The target was ATP phosphoribosyltransferase from Pseudomonadota, the enzyme that begins histidine biosynthesis. The sequence used may represent just one of its domains.

Target sequence: MLARRIQSVQQAQERKYIVFHAPKSALERIAQKLPGAESPTILPLPGSSDKVAVHVVSSERVFWNTLETIQELGASSILVLPIEKMLE

The binder was an 88-residue helical miniprotein.

Starting binder sequence: HSGEEEEEERAERYFRLMAKALSEFVRRVNAFIRRRGGNVSRRELEEEMEREYRRVMRKYGGLFDEEEREVIDLEFELLKRQYRLLFQ

The two are predicted to dock like this:
């Protein structure tokens, strides 16, 4: 019971902050492959005319094959940062 | 070098620096939250984020040009927002 409750809270509160670079032309396809992601924020990349920085938050676990898939679609420079949660 | 190659080198350099800065920030803010068992007030979180932002930017801020500095500050504000959502 206690272990199950702790595990449930961790999964419900785990979030990944994901930053990557991608060509503008690939954004729609990449977005379709990011499960549980909130709407991405797009920032221009300094010095690049065709690539942007993509920032998304996902409340689901990000698997290796997901990262490989978006790389194949054109994503590069992928950074995944775990956001620590506060227990309630 | 073509103009495209120079753009890619600049974007990759920016990403490497940004990744170090954001990763150090997240690691330290997460450690702060974890040390308190998640018992962190909104005020305490804001103060810690400001402290860690300043520390990271003392280390890396001089390596960004003016345009890059504007973008990295936006990236930090997006990241801080994710922590703030824990209180909303």
């Amino acid at each position: 019971m206690l272990a199950r409750r702790i595990q449930s809270v961790q999964q419900a509160q785990e979030r990944k902050y994901i930053v990557f670079h991608a060509p503008k032309s690939a954004l729609e396809r990449i977005a379709q492959k990011l499960p549980g992601a909130e709407s991405p924020t797009i920032l221009p990349l300094p010095g690049s005319s065709d690539k942007v920085a993509v920032h998304v938050v996902s409340s689901e676990r990000v698997f290796w094959n997901t990262l490989e898939t978006i790389q194949e679609l054109g994503a590069s420079s992928i950074l995944v940062l775990p956001i620590e949660k506060m227990l309630e | 070098h073509s103009g495209e190659e120079e753009e890619e080198e600049r974007a990759e350099r920016y990403f490497r620096l940004m990744a170090k800065a954001l990763s150090e920030f997240v690691r330290r803010v997460n450690a702060f939250i974890r040390r308190r068992g998640g018992n962190v007030s909104r005020r305490e979180l804001e103060e810690e984020m400001e402290r860690e932002y300043r520390r990271v930017m003392r280390k890396y801020g001089g390596l960004f040009d003016e345009e890059e500095r504007e973008v990295i500050d936006l990236e930090f504000e997006l990241l801080k927002r994710q922590y703030r959502l824990l209180f909303q």

The site on the target was a face of strands bearing Tyr17, His21, Thr41, Leu43 and His55, bordered by a loop around Pro46 and by the tail from Ile83 to Glu88. All structures and effects described here came from calculations on the interface, with no experimental measurement. Each mutant was compared with the working design, the best binder up to that point.

## Mutant 1: position 34

Arg34→Asn replaced a residue in the binder's first helix that formed a salt bridge with target Glu84. Predicted affinity was lower, and the starting design stayed. Asn34 hardly reached Glu84, probably because it lacked both the length and the charge of arginine.

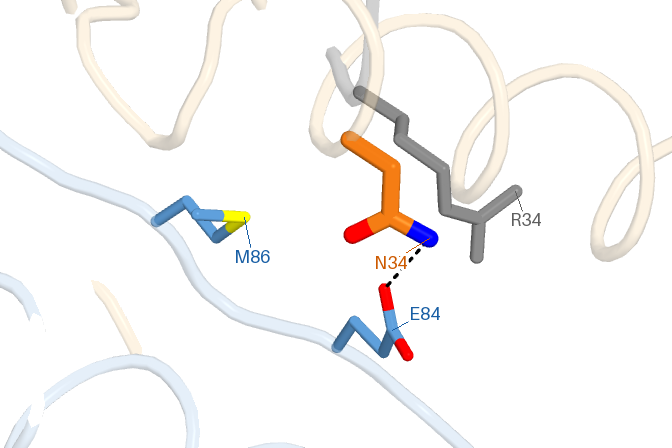
Arg34→Asn near target Glu84 and Met86, with the old side chain gray, the new one orange and target residues blue. The close-ups each come from a single predicted structure, whose polar contacts are dashed; the text goes by what most predictions agree on, which may be fewer bonds.

## Mutant 2: position 75

Glu75, in the binder's third helix, lay against target Leu43 and His55 and hydrogen-bonded to the histidine. Glu75→Ser gave a much higher predicted affinity and became the working design.

Serine only grazed target Tyr17, Leu43 and His55, but binder Met18, Leu22 and Val26 gained contacts with target Val19, Leu81 and Pro82, respectively. A smaller side chain may have let the helices settle closer, while avoiding the cost of burying a charge.

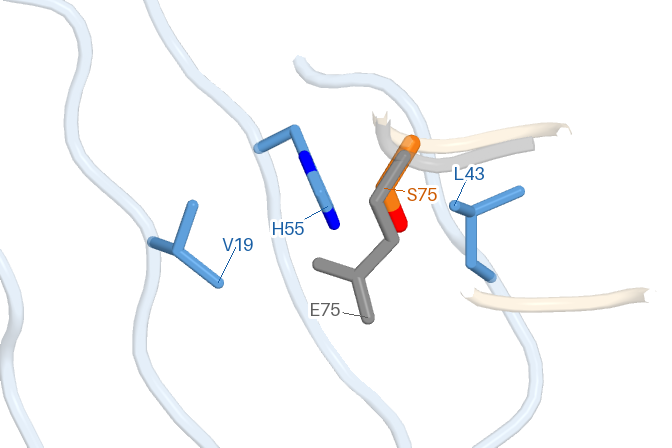
Glu75→Ser with target Val19, Leu43 and His55.

## Mutant 3: positions 19 and 67

Ala19→Tyr and Glu67→Arg altered residues resting on target Leu79 and Pro46, respectively. The pair was dropped, as predicted affinity was much lower. Tyr19 still met Leu79, whereas Arg67 had no stable partner. Crowding by the ring or loss of the proline contact could have been responsible.

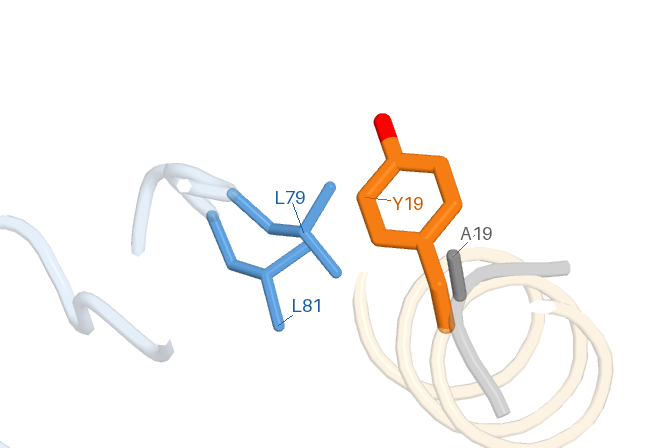
Ala19→Tyr beside target Leu79 and Leu81.

## Mutant 4: positions 68, 78 and 85

This mutant combined Glu68→Ala, Leu78→Asn and Leu85→Arg in the third helix. Glu68 had touched target Pro46, Leu78 had covered target Thr41, Leu43 and His55, and Leu85 had no consistent contact. Predicted affinity was higher, and all three were carried forward.

Ala68 kept the proline contact, and Asn78 hydrogen-bonded to the hydroxyl-bearing target residues Tyr17 and Thr41. Arg85 formed a salt bridge with target Glu38, though it also approached the like-charged target Arg15. Contacts along the first helix rearranged too. The new polar pairings plausibly helped, but their separate effects were unknown.

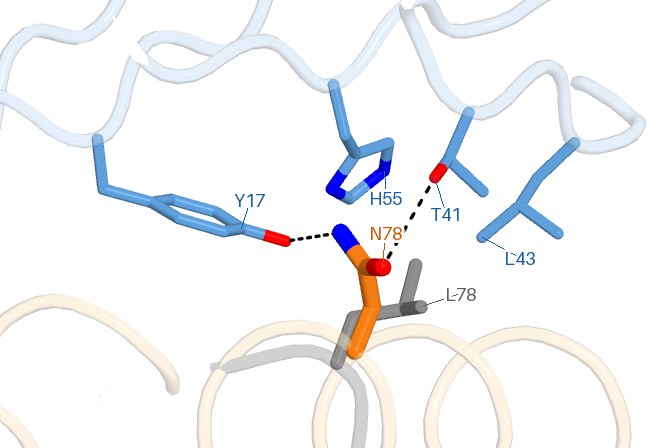
Leu78→Asn among target Tyr17, Thr41, Leu43 and His55.

## Mutant 5: positions 11 and 45

Binder Ala11 sat against target Leu45 and Gly47, while the binder's own Leu45, in the second helix, touched target Met86. With Ala11→Val and Leu45→Arg, predicted affinity was essentially unchanged, so neither was kept. Val11 additionally reached target Ser48 and Arg45 lost the methionine, so gains and losses may have cancelled.

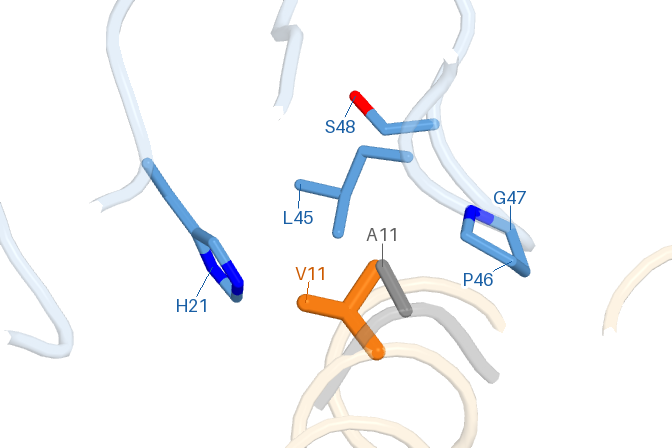
Ala11→Val with target His21 and the loop from Leu45 to Ser48.

## Mutant 6: positions 7, 10 and 23

The substitutions were Glu7→Gln, Arg10→Tyr and Ser23→Asp. Glu7 had lain along target Gly47 and Ser48 and hydrogen-bonded to Ser49, close to the like-charged Asp50. Arg10 had touched target Gly47, and Ser23 had skimmed target Leu79 and Leu81. Predicted affinity came out far lower, and the set was rejected.

The binder shifted on the target, leaving Gln7 with only faint contacts and Tyr10 and Asp23 with no lasting ones. A weakened hold on the loop, or a charge placed near leucines, might explain the loss.

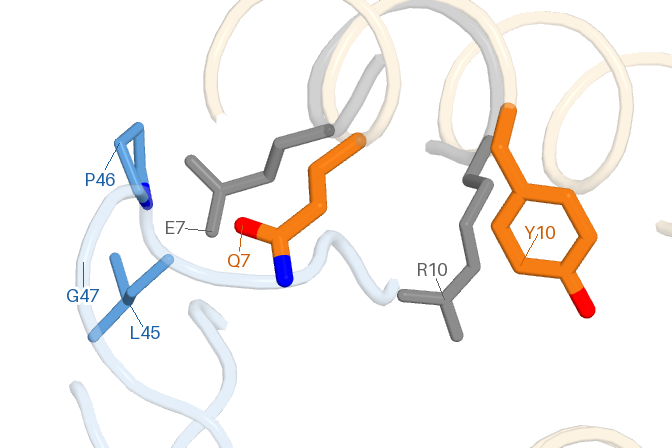
Glu7→Gln and Arg10→Tyr near target Leu45, Pro46 and Gly47, with the old binder overlaid on the new pose.

## Mutant 7: positions 15, 83 and 85

Phe15→His, Tyr83→Thr and Arg85→Asn were made together. Phe15 had nestled among target Val19, Phe20, His21 and Ser77, Tyr83 had covered target Ile83, and Arg85 had paired with target Glu38. The result was a much lower predicted affinity, and none was retained.

His15 hydrogen-bonded to target His21 and the Ser77 backbone but lost Val19 and Phe20. Thr83 scarcely met the isoleucine, and the salt bridge disappeared. The new hydrogen bonds apparently could not offset these combined losses.

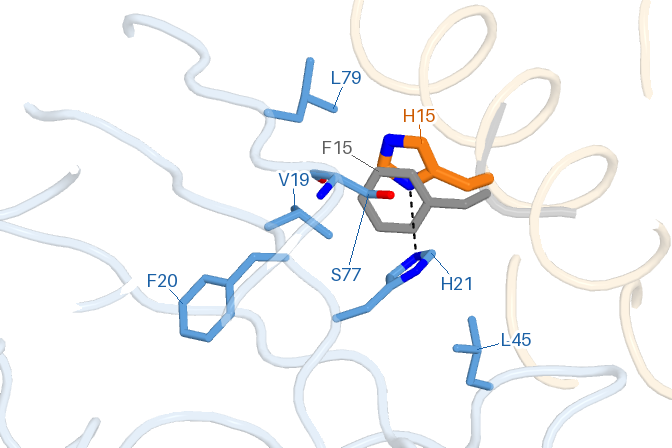
Phe15→His with target Val19, Phe20, His21, Leu45, Ser77 and Leu79.

## Mutant 8: positions 15, 23 and 87

Phe15→Leu changed the same ring, alongside Ser23→Thr at the edge of target Leu79 and Leu81, and Phe87→Tyr at a contact with target Met86. Predicted affinity was lower, leaving the working design in place.

Leu15 touched only target His21 and Leu45, while Thr23 met target Leu81 and Tyr87 added target Glu88. Both mutants lacking Phe15 had thus lost ground, suggesting that its broad ring suited this surface, although neither changed it alone.

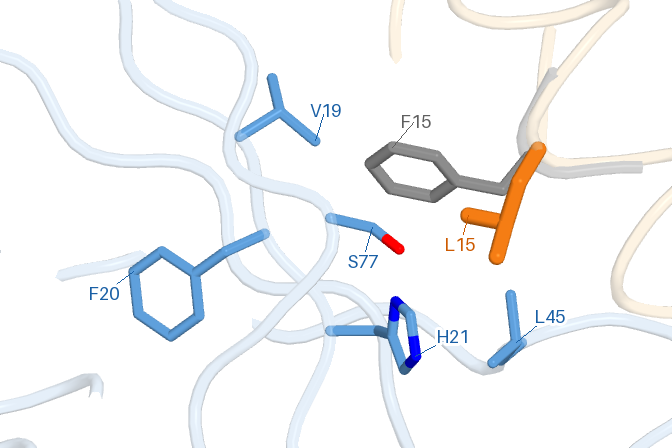
Phe15→Leu with target Val19, Phe20, His21, Leu45 and Ser77.

## Mutant 9: positions 10 and 22

Arg10→Met replaced a contact with target Gly47, and Leu22→Phe enlarged a residue that brushed target Val19, His55 and Leu81. Predicted affinity was far lower, and both were discarded. No reliable binding arrangement emerged, so contacts could not explain the result. Too much bulk at position 22 was one possibility.

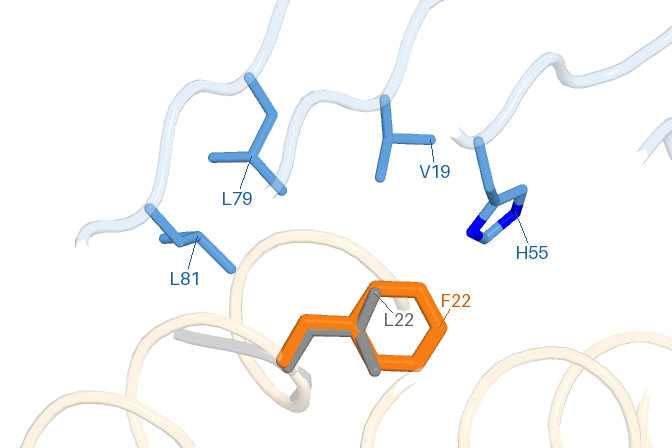
Leu22→Phe near target Val19, His55, Leu79 and Leu81, with the mutant overlaid on the earlier design's pose.

## Mutant 10: position 68

Ala68→Gln lengthened a side chain facing target Pro46. This lowered predicted affinity, so alanine stayed. Gln68 still touched the proline, but binder Ala11 lost target Gly47, and binder Phe15 lost target Val19 and Phe20. The longer residue may have nudged the binder out of position.

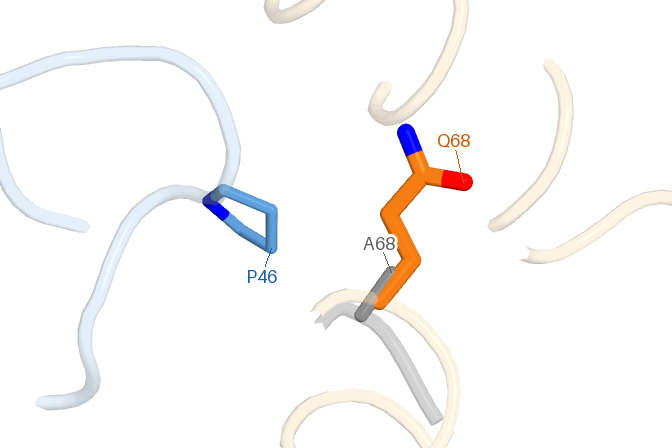
Ala68→Gln beside target Pro46.

## Mutant 11: positions 14 and 86

Tyr14→Phe removed a hydroxyl from the ring lying on target Leu45 and Pro46. Leu86→Asn changed a residue of the binder's tail that rested on target Met86. Predicted affinity was higher, making this the working design.

Phe14 kept the same nonpolar partners. Asn86 hydrogen-bonded to the backbone of target Ile83 and Glu84, and the main chain at binder positions 86 and 88 bonded to that of target Met86. An amide suits exposed backbone, so pairing of the two tails was a likely contributor, though Phe14 may also have helped.

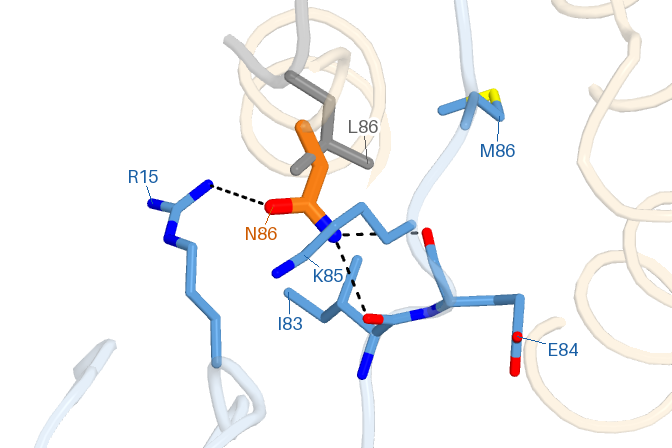
Leu86→Asn with target Arg15, Ile83, Glu84, Lys85 and Met86.

## Mutant 12: positions 19 and 87

Before Ala19→Gln and Phe87→Arg, the alanine only just reached target Leu79, and the phenylalanine lay on target Met86 and Glu88. Predicted affinity was about level, and the pair was not adopted. Gln19 met Leu79 and hydrogen-bonded to the target Ser77 backbone. Arg87 kept Met86 and bonded to the target Leu87 backbone. These bonds perhaps only replaced bonds to water.

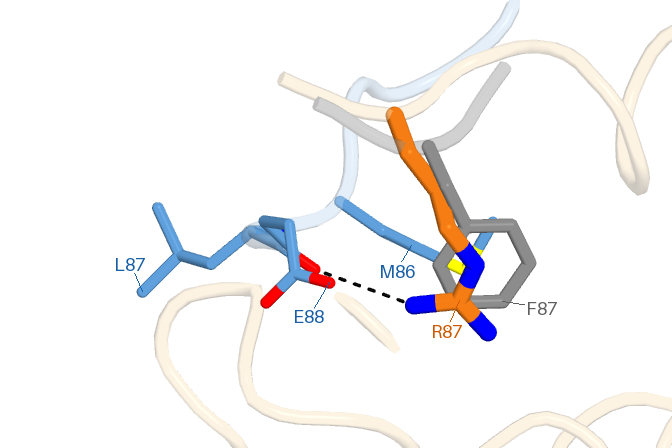
Phe87→Arg with target Met86, Leu87 and Glu88.

## Mutant 13: position 88

The binder's last residue touched target Lys85 and Leu87 and made main-chain hydrogen bonds with target Met86 and Glu88. Gln88→Val left predicted affinity much the same and was not kept. Valine preserved all but the Glu88 bond, suggesting that the side chain's identity mattered little.

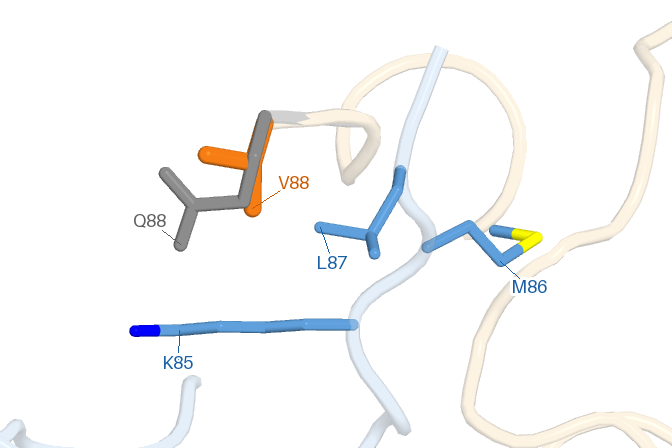
Gln88→Val with target Lys85, Met86 and Leu87.

## Mutant 14: positions 75 and 78

Ser75→Ile and Asn78→Leu replaced two polar residues. The serine by now hydrogen-bonded to target His55, and the asparagine to target Tyr17 and Thr41. A much lower predicted affinity ruled out the pair.

Ile75 pressed on target Leu43 and His55, and Leu78 on target Thr41, but neither side chain could form hydrogen bonds. Covering polar groups without satisfying them was probably costly, as was the added bulk at position 75.

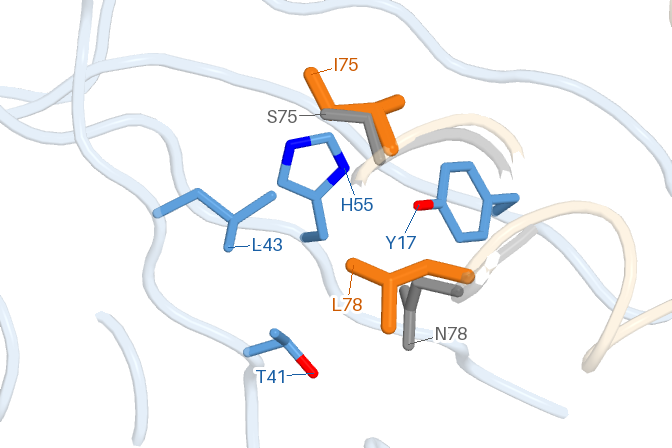
Ser75→Ile and Asn78→Leu among target Tyr17, Thr41, Leu43 and His55.

## Mutant 15: position 75

Ser75→Asn changed the partner of target His55 on its own. Predicted affinity was lower, and serine remained. Asn75 kept the hydrogen bond and touched target Leu43, but binder Val71 lost its contact with that leucine. Glutamate had also bonded to His55, so small size seemed to be serine's advantage.

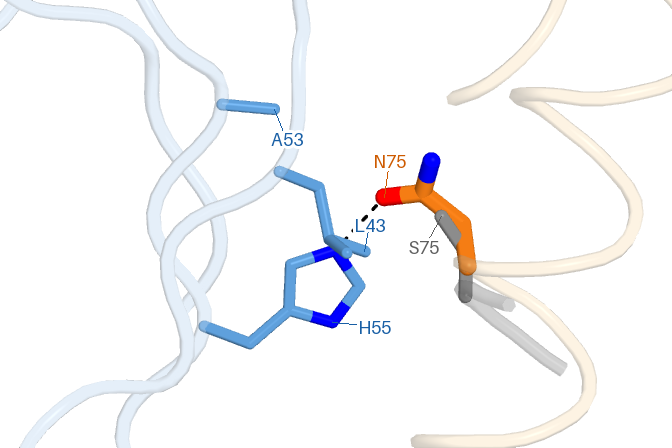
Ser75→Asn with target Leu43, Ala53 and His55.

## Mutant 16: positions 10 and 87

Arg10→Lys altered the contact with target Gly47, and Phe87→Val shrank the residue on target Met86 and Glu88. Predicted affinity showed no clear change, so the working design stood. Lys10 kept Gly47, Val87 kept only Glu88, and binder Glu8 gained a salt bridge with target Lys51. Neither original side chain appeared indispensable.

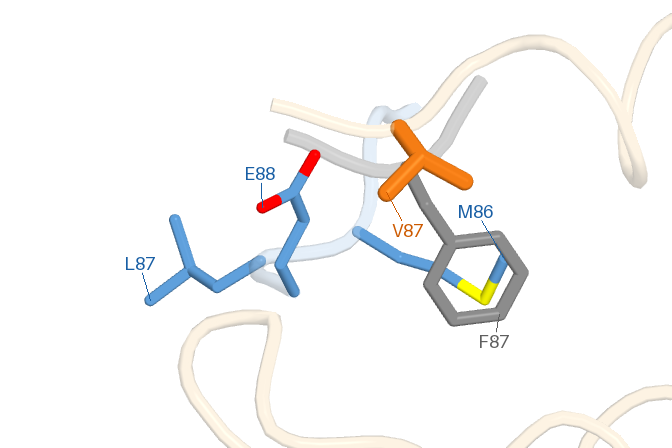
Phe87→Val with target Met86, Leu87 and Glu88.

## The resulting design

Mutant 11 was the best overall, with a confidently modelled interface and a much higher predicted affinity than the start. It carried Tyr14→Phe, Glu68→Ala, Glu75→Ser, Leu78→Asn, Leu85→Arg and Leu86→Asn.

Final binder sequence: HSGEEEEEERAERFFRLMAKALSEFVRRVNAFIRRRGGNVSRRELEEEMEREYRRVMRKYGGLFDEEAREVIDLSFENLKRQYRRNFQ

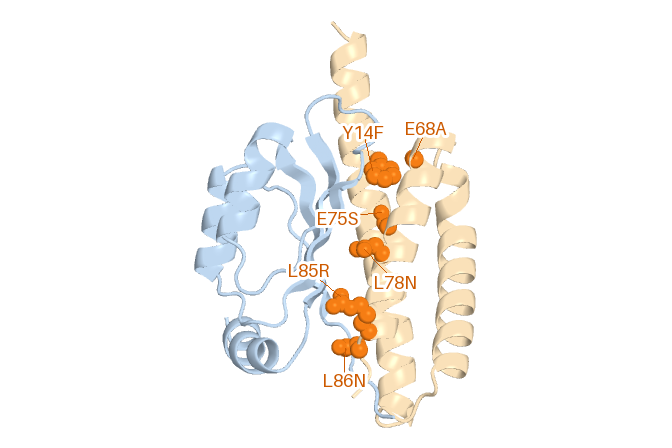
The final complex, with the target pale blue, the binder pale orange and side chains differing from the start as orange spheres.

## What this target wants

Single substitutions gave the firmest lessons. The predictions favored a small serine at binder position 75 facing target His55, alanine over glutamine at 68 against target Pro46, and arginine at 34 to pair with target Glu84.

Less directly, they favored phenylalanines at binder positions 14 and 15, spanning the target's Pro46 loop and the strand around His21. They also favored asparagine at 78 for target Tyr17 and Thr41, arginine at 85 for target Glu38, and asparagine at 86 for the backbone of the target's tail. Binder positions 87 and 88 tolerated variety.

The changes to avoid, according to these predictions, were added bulk at 68 or 75, nonpolar residues at both 75 and 78, and loss of the Arg34 salt bridge. Replacing Phe15, introducing large rings at 10, 19 or 22, or placing an acid at 23 also looked unfavorable, though each was seen only in combination with other substitutions.